# Fitting a minibinder to a strand-rich face of an FHA domain protein

An exposed β-sheet poses an awkward chemical problem. Its aromatic and aliphatic side chains lie among charged and polar groups, so a binder must cover the nonpolar surface without leaving hydrogen-bond donors and acceptors buried and unpaired. Here the site was a strand-rich face of an FHA domain-containing protein from Gammaproteobacteria, and the binder was 75 residues long.

Target sequence: MFTTYTIGRSATMDYVIDHESVSRLHAEATRSSQNRLFIIDCGSSWGTFVWRNEQWQPLQQGYVTQDDLVAFGKQKIPVATLLSFIDRNKAKPEYPPENDAYEPLSVKPRRNATTGEIKKS

Starting binder: SLRREVEAFERAARANGFEPVASRLVVRPGSLRIQVMTRDGDILSIIVTKNSATIASPPGFEERAERLKRDYLAQ

Here is the predicted structure of the unmutated complex.
Amino acid sequence: MFTTYTIGRSATMDYVIDHESVSRLHAEATRSSQNRLFIIDCGSSWGTFVWRNEQWQPLQQGYVTQDDLVAFGKQKIPVATLLSFIDRNKAKPEYPPENDAYEPLSVKPRRNATTGEIKKS
Amino acid sequence: SLRREVEAFERAARANGFEPVASRLVVRPGSLRIQVMTRDGDILSIIVTKNSATIASPPGFEERAERLKRDYLAQ
């Protein structure tokens, strides 16, 4: 089973953050292990960040652990808080199916953006 | 088709030593996002736009994930 939790300002999100700097659908989180989440930013207006090396670093997608602090827009949330929320909300609907329901993308999955080099996330 | 893209990503993952057991595809304006969960509960995630592709993997698997991305994009 592959369950993700939505994070955002909208009341329909799984984890609601009611602040103007938080997008309606800001990010998604998936439990990877007891102490680890995978977070992906959903194209948020103010961005998603993780506190590392004494600075806020942009987080497009990647892993965070229970000792990390993340920010959705200007709202700072400990990863431990997200993990506790997920533990209390185990039964959750999956994403709506979006496969094959869309017309083919104009996005070319074989594209390298600038140098032929593909950057790690 | 979008199903074909997920299958291609899963094939590339298996070719690089990962064992996908579940997959998700999300289409957003300007991007294609594919996530797989491995048998070990780890997440592999790729975001593809017109101009870029970025992959995220568990710590320690970065080289293997880069090969996965290359193999997927070549299909």
């Amino acid at each position: 089973m592959f369950t993700t939790y939505t994070i955002g300002r909208s009341a329909t999100m799984d984890y609601v953050i009611d602040h103007e700097s938080v997008s309606r659908l800001h990010a998604e989180a998936t439990r990877s292990s007891q102490n680890r989440l995978f977070i992906i930013d959903c194209g948020s207006s103010w961005g998603t960040f993780v506190w590392r090396n004494e600075q806020w670093q942009p987080l497009q997608q990647g892993y965070v652990t229970q000792d990390d602090l993340v920010a959705f827009g200007k709202q700072k949330i400990p990863v431990a808080t997200l993990l506790s929320f997920i533990d209390r909300n185990k039964a959750k609907p999956e994403y709506p199916p979006e496969n094959d329901a869309y017309e083919p993308l104009s996005v070319k999955p074989r594209r390298n953006a600038t140098t032929g080099e593909i950057k790690k996330s | 088709s979008l199903r074909r893209e997920v299958e291609a990503f899963e094939r590339a993952a298996r070719a690089n030593g990962f064992e996908p057991v579940a997959s998700r595809l999300v289409v957003r304006p300007g991007s294609l996002r594919i996530q797989v969960m491995t048998r070990d509960g780890d997440i592999l995630s790729i975001i593809v736009t017109k101009n870029s592709a970025t992959i995220a993997s568990p710590p320690g698997f970065e080289e293997r994930a880069e090969r996965l991305k290359r193999d997927y994009l070549a299909q």

All structures and effects were computed rather than measured, with each outcome drawn from a comparison of predicted interfaces. Every candidate made several replacements in the best design so far, so explanations involving any one of them are inferences. Residues belong to the binder unless labelled as the target's.

## Candidate 1: R to K at position 24, L to N at 32, I to A at 55, K to M at 69

In the first strand, R24 lay against target F2 and T4. I55 grazed target Q61, while L32 and K69 had no lasting partner. Predicted affinity was much lower.

K24 and N32 formed hydrogen bonds to the target, but the binder moved, losing the backbone bond from S45 to target Q61. Removing bulky hydrophobic groups from two strands may have disturbed the binder's own sheet.

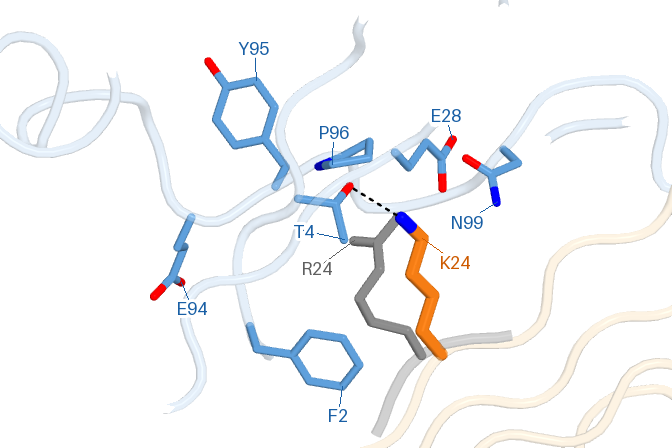
R to K at position 24 near target F2, T4 and E28, with the old side chain gray, the new one orange and target residues blue. Dashes in these pictures mark polar contacts in a single prediction; the text goes by what most predictions agree on, which may be fewer bonds.

## Candidate 2: L to V at position 32, N to D at 51, I to A at 55

Neither strand residue L32 nor loop residue N51 steadily engaged the target, and I55 only skimmed it. The modelled interaction got weaker.

V32 reached target P109 and E5 paired with target R111, yet S45 again lost its backbone bond. The shared alanine at 55 was a plausible cause, although position 32 also changed both times.

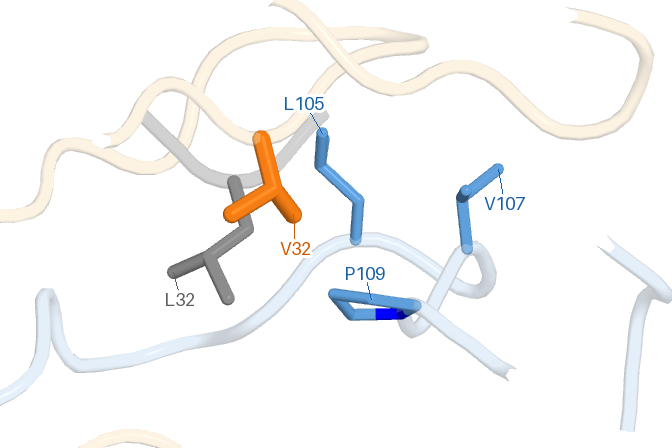
L to V at position 32, with target L105, V107 and P109.

## Candidate 3: L to R at position 2, T to S at 54, S to F at 57, E to S at 62

T54, in the fourth strand, hydrogen-bonded to target Q60 and Q61, whereas the others made little or no contact. The set was predicted to be deleterious.

S54 preserved those bonds, and the other new residues gained nothing. The binder shifted, but the contacts did not explain the decline.

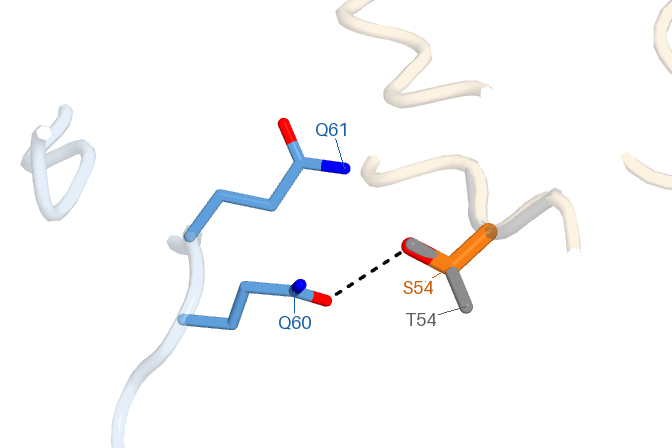
T to S at position 54, beside target Q60 and Q61.

## Candidate 4: E to M at position 5, P to L at 58, Y to F at 72

Loop residue P58 rested on target Y63, and helical E5 and Y72 brushed target P109. This candidate was predicted to bind worse.

L58 touched target R36 as well as Y63, but I43 left target T30. The larger loop residue may have displaced the neighbouring strand.

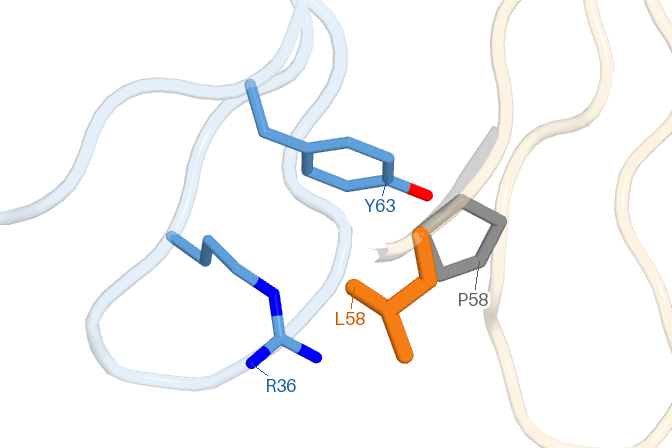
P to L at position 58, with target R36 and Y63.

## Candidate 5: L to V at position 25, V to L at 27, I to K at 46, E to R at 62

V27 sat against target L105. L25 skimmed target E98 and N99, I46 skimmed target Q61, and E62 had no regular partner. The replacements were predicted to be strongly deleterious.

No reliable bound arrangement emerged. Lysine at 46 may have put a charge into the binder's core, behind its interface strand.

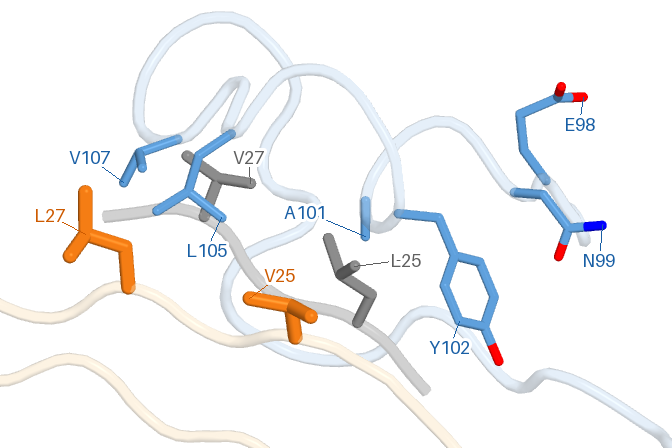
V to L at position 27 and L to V at 25, near target E98, N99 and L105.

## Candidate 6: E to N at position 5, P to A at 58, E to I at 63

Of these residues, only P58 made substantial contact, with target Y63. The change was predicted to be neutral.

A58 still met that tyrosine, suggesting that a small nonpolar side chain could stand in for the proline ring.

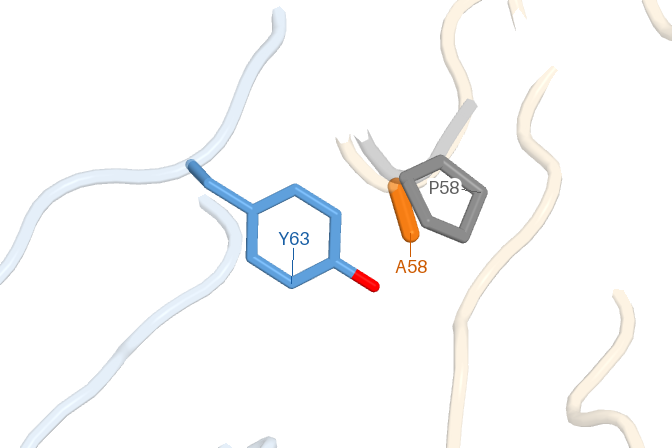
P to A at position 58, beside target Y63.

## Candidate 7: L to N at position 2, D to N at 42, V to F at 48, Q to Y at 75

In the third strand, D42 formed a salt bridge with target R36 and V48 contacted target P109. L2 and Q75 were peripheral. Predicted affinity came out lower.

Uncharged N42 offered the arginine only a hydrogen bond, and F48 had no stable contact. Either loss could have mattered.

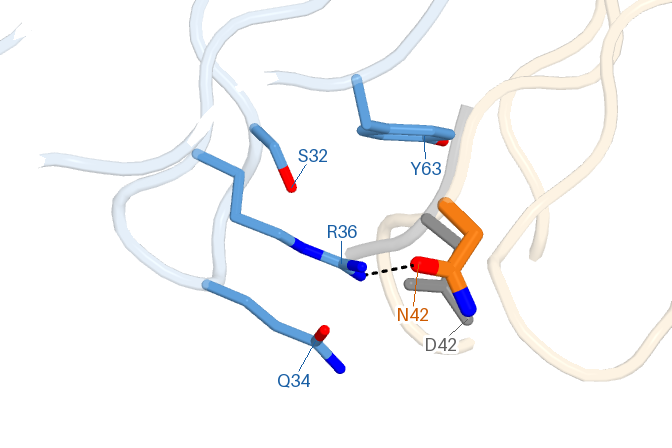
D to N at position 42, among target S32, Q34, R36 and Y63.

## Candidate 8: R to L at position 24, V to P at 27, Q to V at 35, I to L at 43

R24, Q35 and I43 gathered around target F2, with I43 also covering target T30 and F38. V27 met target L105. The modelled interaction became far weaker.

Target F2 stayed covered, but P27 lost its contact and I47 left target I40. Proline lacks a backbone hydrogen-bond donor and may have distorted the first strand.

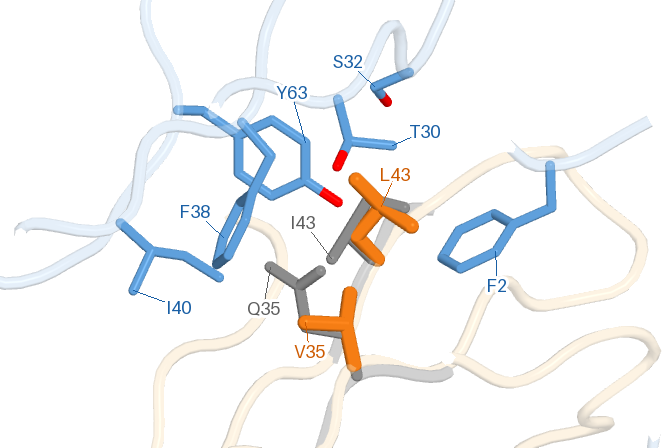
I to L at position 43 and Q to V at 35, near target F2, T30 and F38.

## Candidate 9: D to K at position 42, K to R at 50, E to Q at 66

D42 paired with target R36, loop residue K50 grazed target V107, and helical E66 stood clear. The combination was predicted to be deleterious.

K42 lost the salt bridge and R50 added nothing. A positive charge was probably a poor neighbour for the target's arginine.

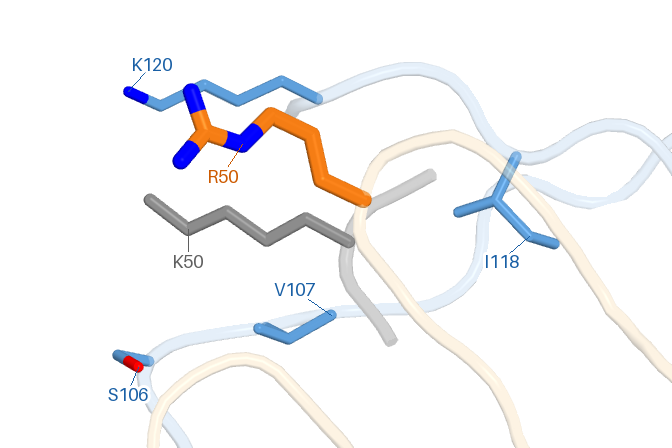
K to R at position 50, near target S106, V107, I118 and K120.

## Candidate 10: R to F at position 24, M to F at 37, D to W at 42

R24 and M37 both contacted target F2, while D42 supplied the salt bridge. The aromatic version was predicted to bind worse.

W42 lay against target R36 and Y63, and F37 retained target F2, but F24, A22 and Q35 all came away from that ring. The added bulk may have prevented a close fit.

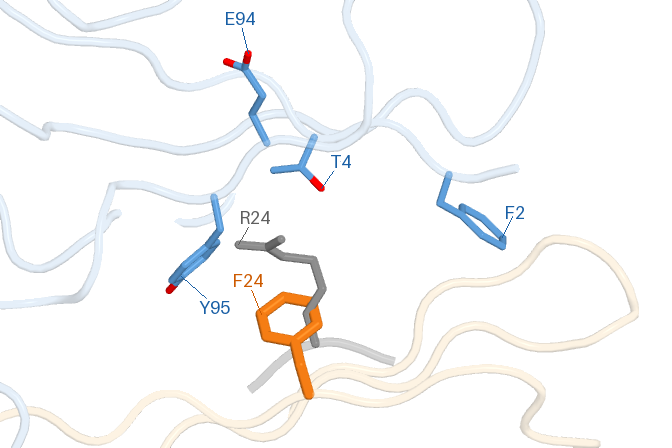
R to F at position 24, with target F2, T4, E94 and Y95.

## Candidate 11: R to Q at position 33, I to V at 43, S to A at 57, Q to E at 75

In the second strand, R33 contacted target I40 and C42 and bonded to the backbone of target D41. I43 covered target F2, T30 and F38, while S57 and Q75 made little or no contact. Predicted affinity was higher, and all four replacements were carried forward.

V43 kept the isoleucine's partners and Q33 kept target I40. G41 gained a backbone bond with target S33, and D42 bonded to target S32 and S33, although S45 lost its backbone bond. Smaller side chains may have let the start of the third strand settle closer.

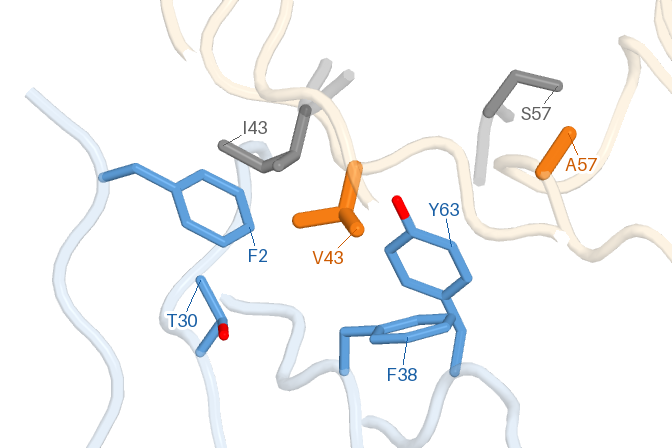
I to V at position 43 and S to A at 57, with target F2, T30, F38 and Y63.

## Candidate 12: A to E at position 22, Q to R at 33, V to I at 43

A22 and V43 touched target F2, and Q33 touched target I40. Against the new best design so far, the modelled interaction was much weaker.

E22 bonded to the backbone of target M1 and F2, but the recent bonds from G41 to target S33 and from D42 to target S32 disappeared. This fitted a benefit from smaller residues at 33 and 43, though the glutamate could also have been costly.

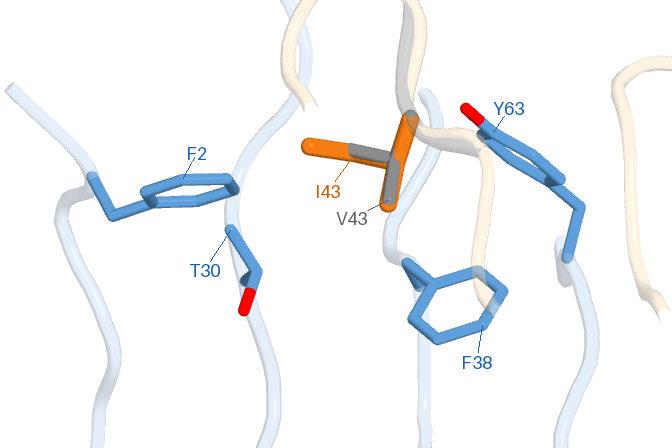
V to I at position 43, among target F2, T30, F38 and Y63.

## Candidate 13: A to E at position 22, Q to R at 33, I to F at 55, A to N at 56

A22 and Q33 met target F2 and I40 respectively. A56 nestled against target F38 and Q61, with I55 at the margin. This candidate was predicted to bind far worse.

The binder could not be placed with confidence. Larger polar groups may have fitted badly where alanines had faced aromatic rings.

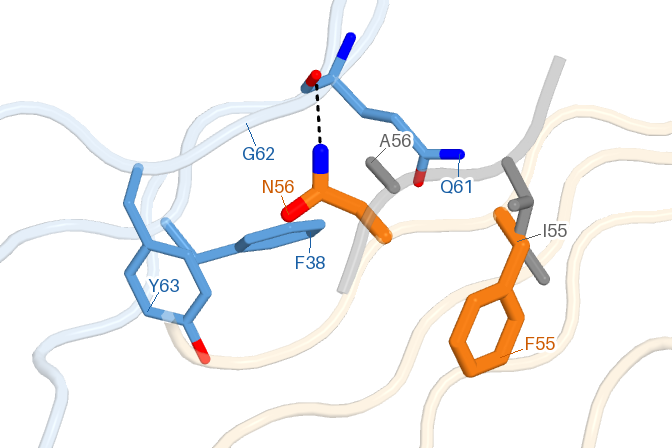
A to N at position 56 and I to F at 55, near target F38, Q61 and Y63.

## Candidate 14: S to Y at position 23, Q to V at 35, I to E at 47, T to L at 54

S23 had no lasting partner, Q35 touched target F2, I47 lay across target Q60 and Q61, and T54 bonded to the latter through its backbone. Predicted affinity fell.

Y23 reached target I118, V35 stayed on target F2, and L54 kept the backbone bond, but E47 retained only target Q60. Exchanging nonpolar packing for a charge may have outweighed the gains.

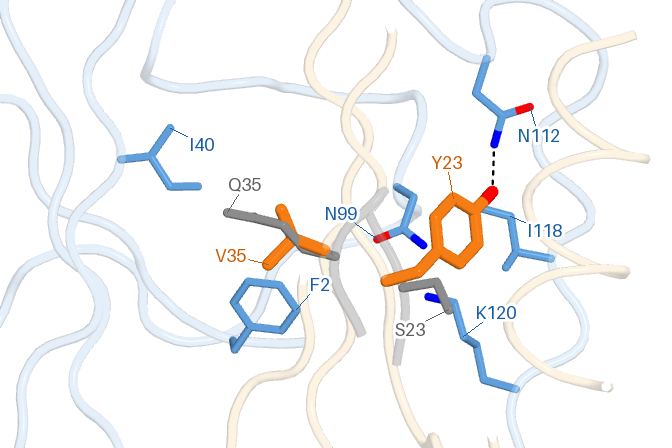
S to Y at position 23 and Q to V at 35, with target F2, I40 and I118.

## Candidate 15: R to Y at position 3, A to Q at 22, I to Y at 55, P to L at 58

R3, A22 and P58 contacted target K120, F2 and Y63 respectively, and I55 grazed target Q61. The predicted effect was strongly deleterious.

Y3 moved to target V107, and Q22 added a bond to the backbone of target F2. The contacts offered no clear explanation, although changes at 22 and 55, and leucine at 58, had accompanied earlier declines.

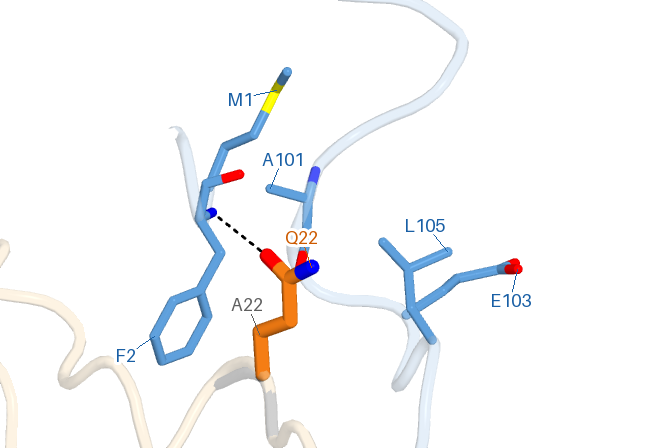
A to Q at position 22, near target M1 and F2.

## Candidate 16: S to F at position 23, R to K at 24, Q to L at 35

S23 remained unengaged. R24 lay on target F2 and T4 and paired with target E28, while Q35 touched target F2. The modelled interaction got stronger, and all three replacements were kept.

F23 met target I118, K24 preserved the salt bridge, and L35 spanned target F2 and F38, although Q33 left target I40. Broader nonpolar coverage with the charge pair intact was a likely reason.

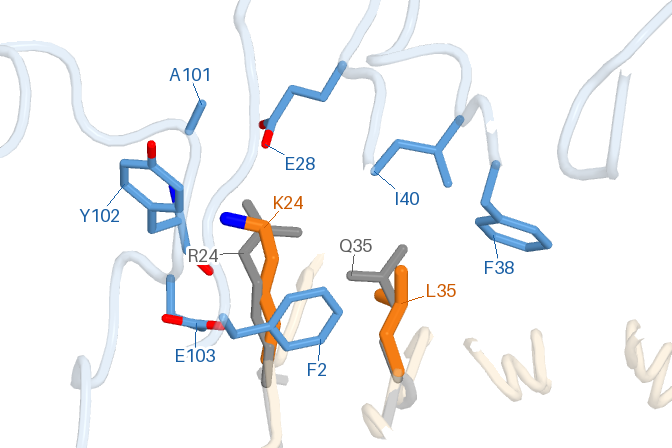
R to K at position 24 and Q to L at 35, with target F2, E28 and F38.

## Candidate 17: E to L at position 10, R to Y at 14, L to G at 35

E10 and R14, in the first helix, had no consistent target contact, whereas L35 bridged target F2 and F38. The set was predicted to be neutral and was not retained.

G35 gave up most of that packing, but L10 reached target I118 and F23 extended to target T115 and G116. Either these gains compensated, or the leucine mattered less than its contacts suggested.

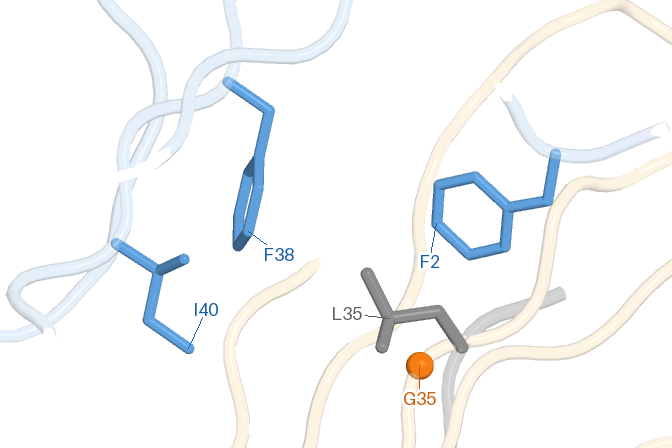
L to G at position 35, near target F2, F38 and I40.

## The resulting design and the target's preferences

Candidate 16, which inherited the replacements of candidate 11, was the best overall. It was predicted to bind far better than the starting design, with a confidently modelled interface.

Final binder: SLRREVEAFERAARANGFEPVAFKLVVRPGSLQILVMTRDGDVLSIIVTKNSATIAAPPGFEERAERLKRDYLAE

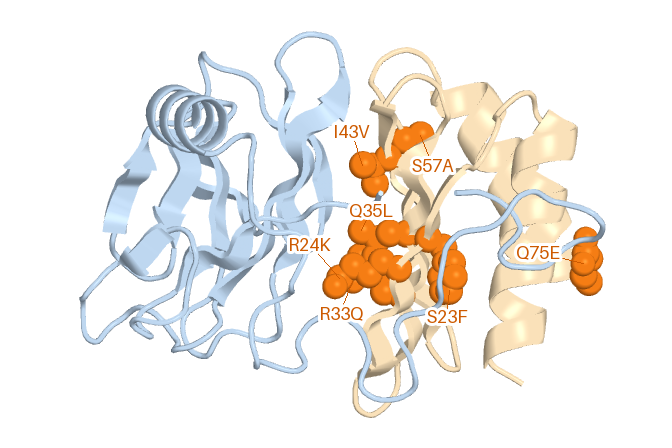
The whole complex, with the target pale blue, the binder pale orange and side chains that differ from the start as orange spheres.

The predictions favored a sheet anchored by backbone hydrogen bonds from G41, V43 and T54 to target S32, S33, Y63 and Q61. Around target F2 and F38, they favored small or moderately sized nonpolar side chains: A22, L35, M37, V43 and A56, although glycine was tolerated at 35 alongside other changes. Further out, I47 covered target Q60 and Q61, V27 met target L105, F23 met target I118, and proline or alanine at 58 suited target Y63.

The favored polar groups had specific partners: K24 with target E28, Q33 and S45 with target Q61, and D42 with target S32 and S33. The predictions argued against replacing D42 or I55, placing larger polar residues at 22 or 56, adding charge at 46 or 47, and using proline at 27 or leucine at 58. None of these was tested alone. Overall, they favored a close fit that preserved the polar anchors, since added contacts often accompanied a weaker modelled interaction.